Fitting a helical minibinder to DegU

The site on DegU, a bacterial transcriptional regulatory protein, poses a mixed chemical problem. Methionines and other nonpolar side chains form a greasy patch, with arginines, aspartates and a glutamine around it. A binder has to cover the patch while giving those polar groups either partners or access to water. The target here comes from Firmicutes bacterium ADurb.BinA052, and the sequence may represent a single domain.

Target sequence: MSRTRVIIADDRREVRSGLRAVLEEEQARFVIIEAADLRQLMSQLQHLCVDLVLLDWELGPISGRDILAMLKGVCPSTRVVALSARPEARSSALASGATAFVLKADCVEAVLTAVRSAMGSRGDDQWKEGMR

Starting binder, 81 residues: QKEFIKGMSEEEKKEYEKFDKEALELLKEIMEFFRSGGGKDKKATRKYLKIAIDLLELMRKPMSVKDKRKKLDAIKEKIKQ

Modelled complex:
Amino acid sequence: MSRTRVIIADDRREVRSGLRAVLEEEQARFVIIEAADLRQLMSQLQHLCVDLVLLDWELGPISGRDILAMLKGVCPSTRVVALSARPEARSSALASGATAFVLKADCVEAVLTAVRSAMGSRGDDQWKEGMR
Amino acid sequence: QKEFIKGMSEEEKKEYEKFDKEALELLKEIMEFFRSGGGKDKKATRKYLKIAIDLLELMRKPMSVKDKRKKLDAIKEKIKQ
């Protein structure tokens, strides 16, 4: 079985619930784990690396850049979609190595598009082979 | 006028703020390990990940500054190992 493990890392319950609902409409393709803060995110990574993190760029208490660097160090194959209410965060997030960026004000389809892009949408065999 | 009566002295608030700043600076130092390519050493990576988790828990838990400082000292010792 080849379901995608996803952590939703955001401190607001309503945001996590909305993102979970969006992902669950993808026909049970995802195993969804929630992290309400950086400590919970890091605790999950102690157990197992996931395929994807939906990362609130303002999760805190450190910068999203530093959180992303930690993610790459601990779990180098994990892809990251950065989410922010601030449009100006896009260039910083992508430059830091996020695979995609989504404005929190954007619609459900923007989230799904970013998730599919992060998972290597049209190059499924390339994604499955781990990119080289 | 009443803001200073809320159960904690201004001096106590300053002590918690000072602790939080110290803890955050230590957390940033740990993150620099990851930024500098420390992920290649998997044992060190797991050590610093656990230390970062402990530090974050310490910053968020309600406890006295005295108890927080005691635990911070223990965390600093783990880094030296």

All structures here are computed, and every statement about binding is a prediction drawn from those models, with nothing measured.

The binder presents two helices. From the first, L24, L27, M31 and F34 lie along target P61, I62, M70 and V74. From the second, L49, A52, I53 and L56 gather around target M42, and R60 reaches target D37. Each trial makes substitutions in the working design, initially the starting binder, and is compared with it.

Trial 1 is R35→N + K50→P. Binder R35, in the first helix, lies against the like-charged target R65, while K50, in the second, grazes target Q46. Predicted affinity is far lower, and the model finds no convincing placement for the binder. Proline lacks the backbone NH that a helix needs, making it a plausible cause, though there are no contacts to confirm this.

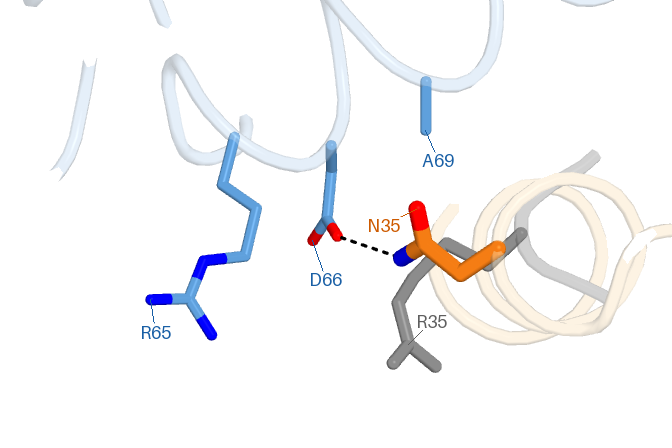
R35→N near target R65, D66 and A69, with the old side chain gray, the new one orange and target residues blue. Dashes in these pictures mark polar contacts in a single prediction; the text follows the consensus of the predictions, so the two can differ.

Trial 2 makes L27→F + E57→Y, where L27 rests on target I62 and E57 on target R39. The result is a large fall in predicted affinity. Both rings keep those partners, but the binder shifts, with L24 leaving target P61 and M31 leaving target M42 and I62. Extra bulk may be displacing the first helix.

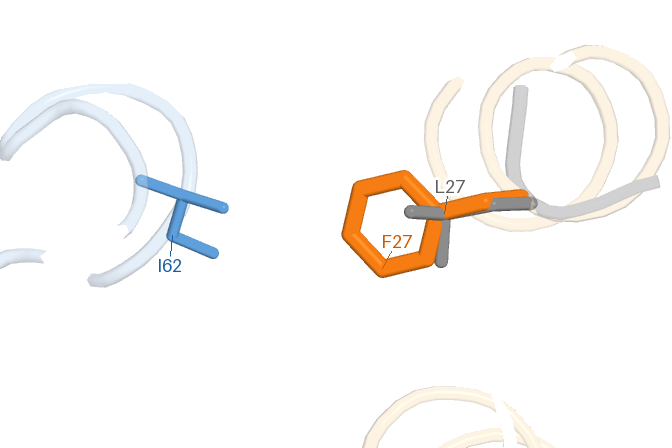
L27→F beside target I62, with the old binder laid onto the new pose.

Trial 3, L49→F + L56→F, changes the second helix. L49 contacts target M42, L45, Q46 and V74, and L56 contacts target L38, R39, M42 and P61. Predicted affinity comes out much lower. The phenylalanines retain these neighbors and F49 adds target M70, yet binder M31 and A52 lose target M42. The rings together may crowd that methionine, so reaching more of the target need not mean fitting it better.

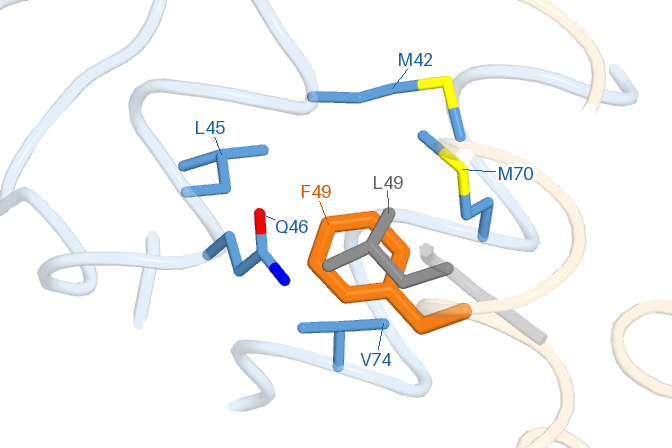
L49→F among target M42, L45, Q46, M70 and V74.

Trial 4 pairs R46→E + L49→Y. Binder R46 only brushes target Q46, and L49 sits between target M42 and V74. Predicted affinity is about the same, and the working design is retained. E46 has no lasting partner, while Y49 keeps much of the leucine's packing and hydrogen-bonds to the backbone of target M42. Position 49 can evidently hold a ring, with the new bond perhaps offsetting small packing losses nearby.

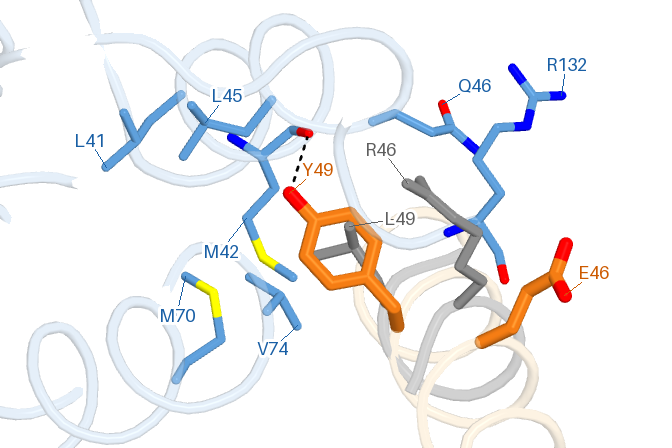
R46→E + L49→Y with target L41, M42, L45, Q46, M70, V74 and R132.

Trial 5 tests M31→F + A52→F. M31 spans target M42, I62, D66 and M70, and A52 faces target M42 from the other helix. This pair has far lower predicted affinity. F31 keeps only target I62 and M70, F52 reaches target L38, M42 and M70, and binder L24 and L27 lose their hold. Two rings in the middle of the interface probably prop it open.

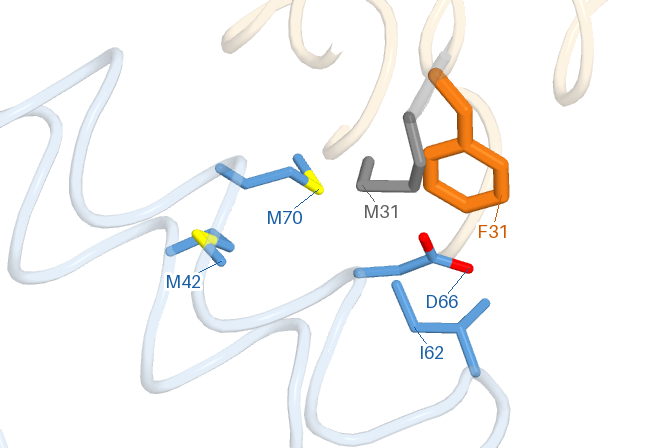
M31→F near target M42, I62, D66 and M70.

Trial 6 brings L24→T + L49→R, replacing the leucine on target P61 and the leucine beside target M42 and V74. Predicted affinity drops steeply, and no reliable bound arrangement emerges. A shortened side chain at the edge or a charge pushed into the greasy patch could each be responsible.

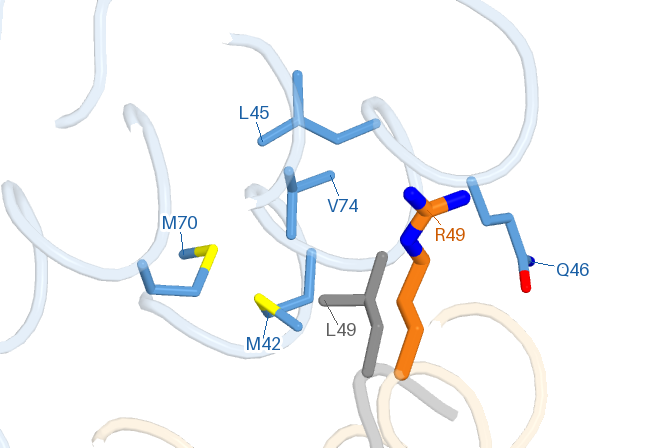
L49→R with target M42, L45, Q46, M70 and V74.

Trial 7 is Y48→K + R60→Q, both in the second helix. Y48 has no persistent contact with the target, and R60 forms a salt bridge with target D37. Predicted affinity is higher, and both substitutions enter the working design. K48 also stays clear of the target, while Q60 hydrogen-bonds to target D37 and R39. A neutral amide can donate and accept hydrogen bonds, which may suit adjacent opposite charges better than arginine does, although an indirect effect of K48 cannot be excluded.

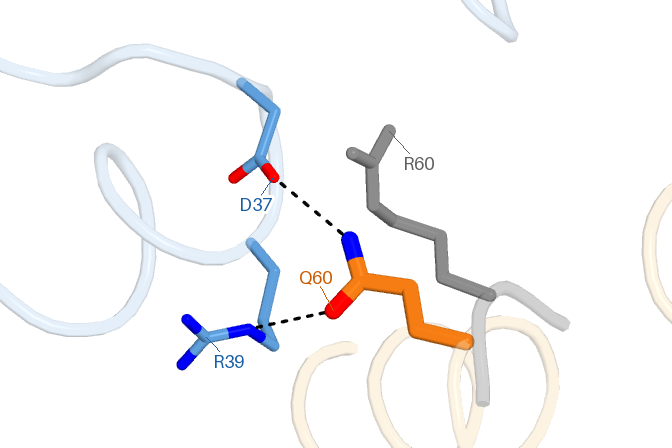
R60→Q beside target D37 and R39.

Trial 8 applies M31→L + A52→E to this new working design, in which both old residues touch target M42 and M31 also reaches target I62, D66 and M70. A much lower predicted affinity follows. L31 retains only target D66 and M70, E52 lies against target M42, and binder L56 loses that methionine. Pressing a carboxylate onto a nonpolar surface is likely costly, and the branched leucine may also fit poorly.

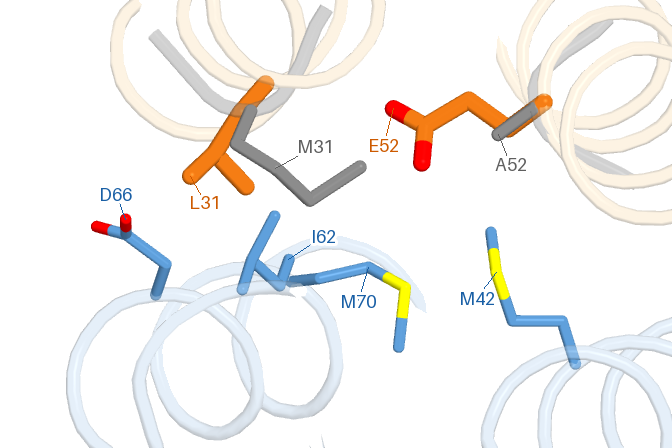
M31→L + A52→E with target M42, I62, D66 and M70.

Trial 9 combines L27→F + Q60→L, changing the contact with target I62 and the hydrogen-bonding partner of target D37 and R39. Predicted affinity falls a long way. L60 touches target P61 but cannot supply those bonds. F27 stays on target I62, while L24 and M31 lose the same contacts as in trial 2, which suggests that the ring disturbs its helix.

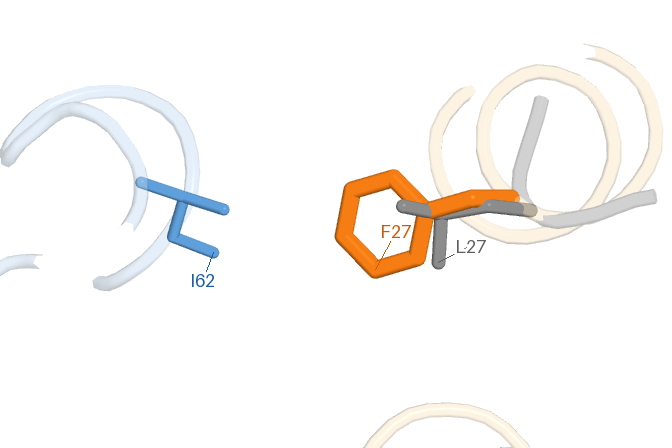
L27→F beside target I62, with the old binder superimposed on the new pose.

Trial 10 makes L56→I + Q60→S. L56 nestles among target L38, R39, M42 and P61, close to where Q60 bonds to target D37 and R39. Here predicted affinity is lower. I56 keeps the leucine's partners, but S60 makes no stable contact and binder M31 loses target M42. Serine is polar but probably too short for glutamine's job, and the altered branching at 56 may contribute.

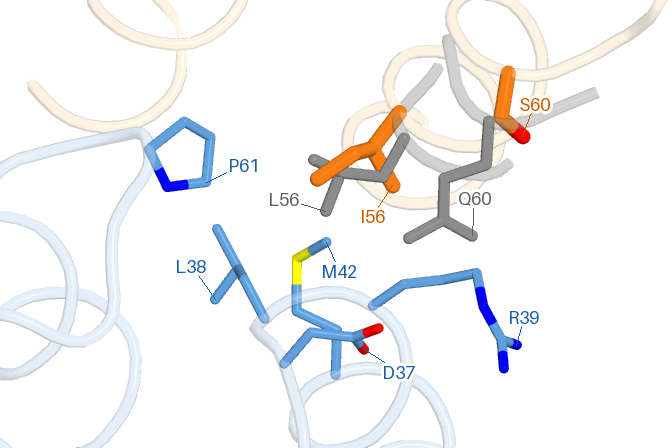
L56→I + Q60→S with target D37, L38, R39, M42 and P61.

In trial 11, L27→Q + K50→P, the old residues are the leucine on target I62 and the lysine skimming target Q46. Predicted affinity is far lower. Q27 hardly reaches target I62, P50 meets target Q46, and binder L24 and M31 lose packing. A polar amide is a poor match for isoleucine, and proline may distort the second helix as well.

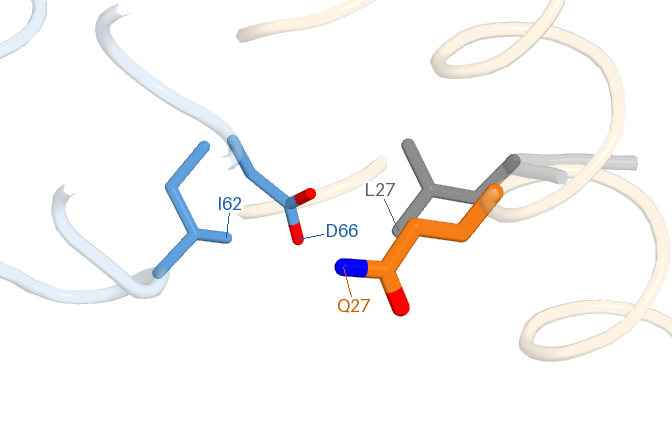
L27→Q near target I62 and D66, with the old binder laid onto the new pose.

Trial 12 introduces F34→M + L49→N. Both old side chains cover target M70 and V74, and L49 also touches target M42, L45 and Q46. Predicted affinity is essentially unchanged, so neither is carried forward. M34 preserves the ring's contacts and adds target M42, while N49 hydrogen-bonds to target Q46 and the backbone of target M42. As with tyrosine, a neutral polar group seems acceptable at 49 when it finds a partner.

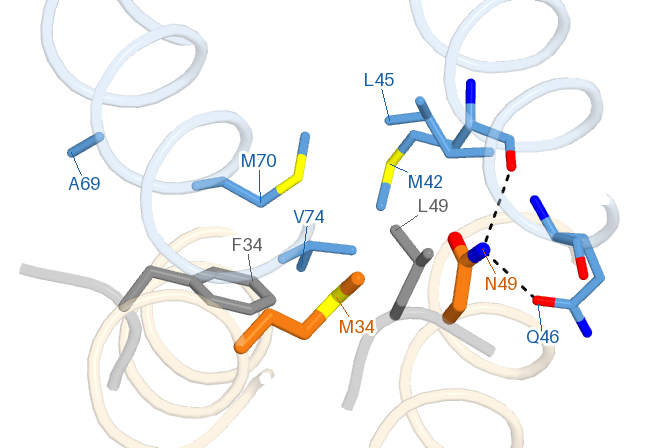
F34→M + L49→N with target M42, L45, Q46, A69, M70 and V74.

Trial 13 is L27→F + R46→Q. L27 leans on target I62, and in the current working design binder R46 hydrogen-bonds to the backbone of target L45. The substitutions leave predicted affinity much lower. The glutamine makes only glancing contacts. F27 extends to target L38 and M42, while binder M31 and L56 lose target M42, so the ring appears to gain its contacts at its neighbors' expense.

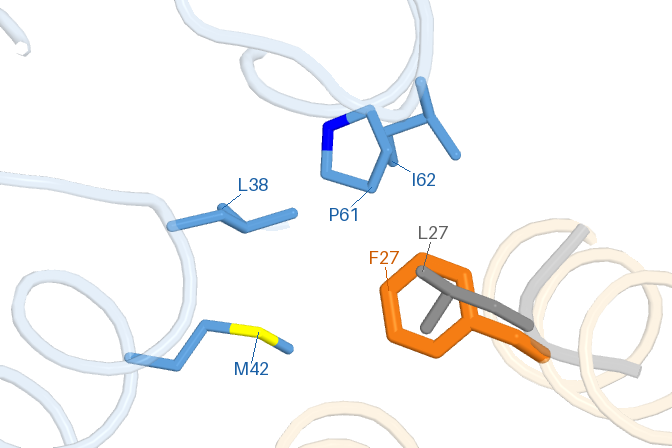
L27→F among target L38, M42, P61 and I62.

Trial 14 tries L24→Q + R46→Q, altering the leucine on target P61 and the arginine bonded to the backbone of target L45. Predicted affinity declines sharply. Q24 has no consistent partner, and the glutamine at 46 just skims target Q46 and V74. With the other contacts intact, the likely cost lies in these losses at opposite ends of the interface.

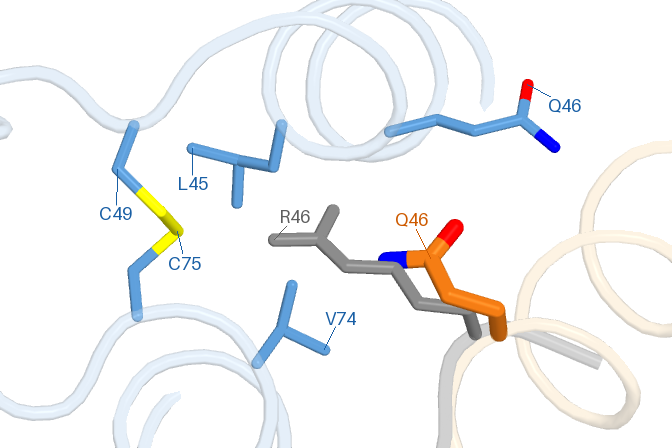
R46→Q near target L45, Q46, C49, V74 and C75.

Trial 15 makes M31→R + R35→M. M31 lies across target M42, I62, D66 and M70, and R35 is near target R65. Predicted affinity ends up far lower. R31 forms a salt bridge with target D66 but approaches the like-charged target R65 and gives up target M42 and I62, while M35 touches target A69. The salt bridge probably cannot repay the cost of a large charged group at the edge of the nonpolar patch.

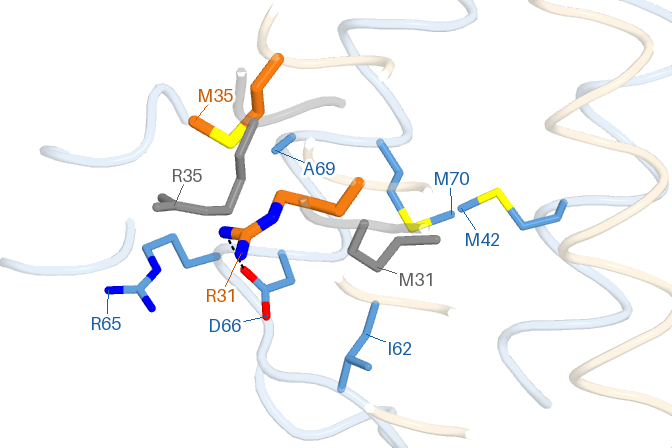
M31→R + R35→M with target M42, I62, R65, D66, A69 and M70.

Trial 16 tests R35→A + G39→F. R35 neighbors the positive charge of target R65, and binder G39, in a loop, just brushes target G73. There is no appreciable change in predicted affinity, and the working design stands. A35 touches target A69, and F39 lies on target G73 and P76, with a backbone hydrogen bond to the former. These peripheral gains may be cancelled by packing lost at binder M31, L49 and L56.

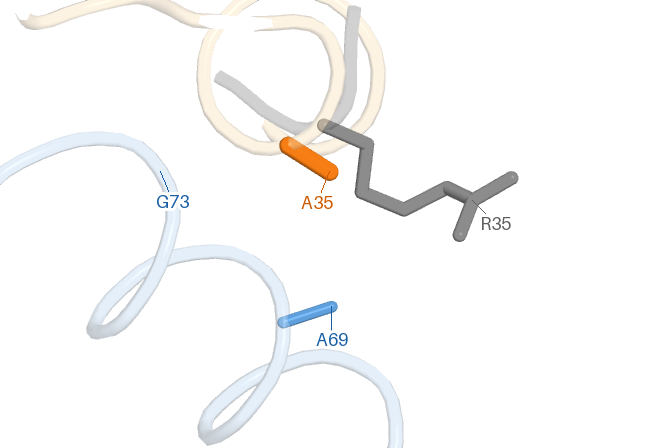
R35→A near target A69 and G73, with the old binder laid onto the new pose.

Trial 17 is F34→K + I53→V. F34 covers target M70 and V74, and I53 contacts target M42 and Q46. Predicted affinity is lower by a wide margin. K34 only grazes target G73, and V53 keeps target M42 alone. Since methionine was tolerated at 34, the loss of nonpolar cover is a likelier explanation than the loss of the ring itself, though the shorter valine may add to it.

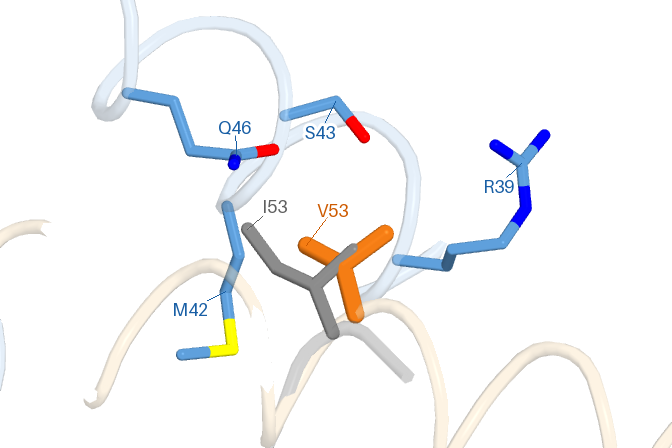
I53→V with target R39, M42, S43 and Q46.

Trial 18 pairs L27→M + R46→D, again changing the partners of target I62 and the target L45 backbone. Predicted affinity goes down. M27 still meets target I62, but D46 has no lasting contact. Aspartate cannot donate arginine's hydrogen bond, which may matter here, although glutamate was tolerated in the starting binder, where that bond was absent.

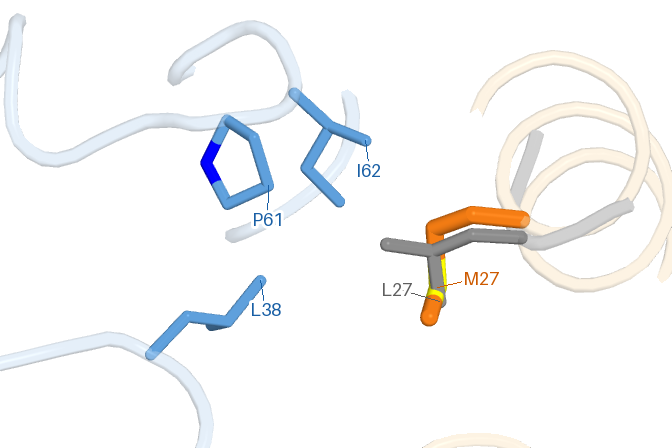
L27→M near target L38, P61 and I62.

Trial 19 makes M31→A + P62→K. M31 touches target M42, I62, D66 and M70, whereas binder P62, in a loop, has no regular contact with the target. The pair gives higher predicted affinity, and both join the working design. A31 keeps target D66 and M70, and K62 stays off the target. Binder I30 now reaches target M70, F34 adds target G73 and R35 rests against target R65, although A52 and L56 lose target M42. A small residue may let the first helix settle closer, as phenylalanine, leucine and arginine could not, but the loop substitution may also contribute.

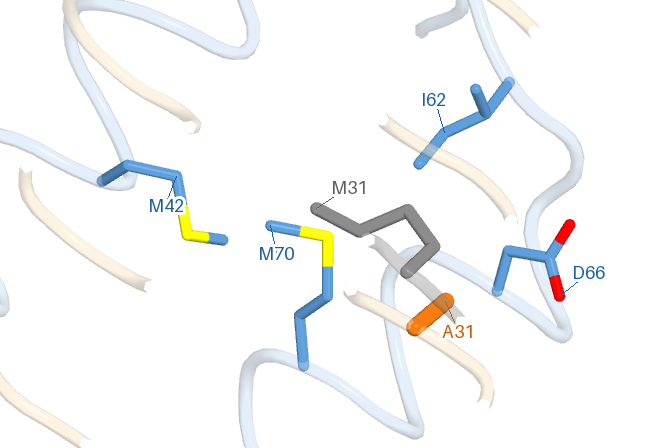
M31→A with target M42, I62, D66 and M70.

The best design overall carries M31→A + Y48→K + R60→Q + P62→K. Its predicted affinity is far higher than that of the starting binder, and its interface is modeled with confidence.

Final binder: QKEFIKGMSEEEKKEYEKFDKEALELLKEIAEFFRSGGGKDKKATRKKLKIAIDLLELMQKKMSVKDKRKKLDAIKEKIKQ

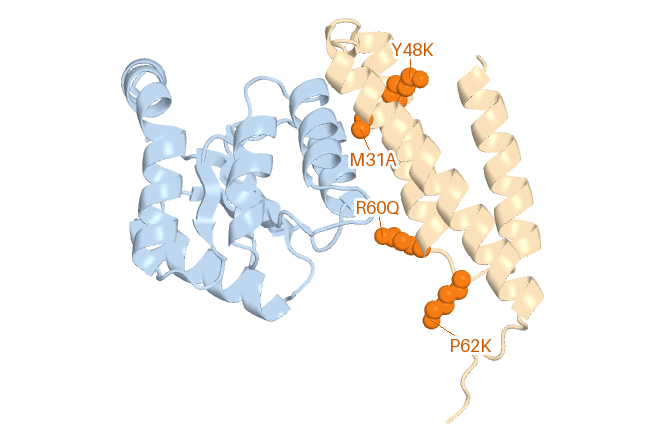
The final complex, with the target pale blue, the binder pale orange and side chains that differ from the start shown as orange spheres.

Because substitutions came in pairs, the preferences at individual positions remain inferences. On the first helix, the predictions favor leucines at 24 and 27 against target P61 and I62, a small alanine at 31 against target D66 and M70, and a sizable nonpolar residue at 34, phenylalanine or methionine, over target M70 and V74. Binder R35 pairs with target D66 in the final model, but appears replaceable.

On the second helix, they favor keeping L49 and I53 on target M42, a small residue at 52, and L56 against target L38, R39 and P61. Position 49 also accepts tyrosine or asparagine, which hydrogen-bond to the target. Arginine is worth keeping at 46, and position 60 is best served by glutamine, neutral and long enough to reach both target D37 and R39. The predictions argue against added rings at 27, 31 and 52, polar replacements at 24 and 27, charges on the greasy patch, and proline within the second helix. Overall they favor close, uncrowded nonpolar packing with well-placed hydrogen bonds at its rim.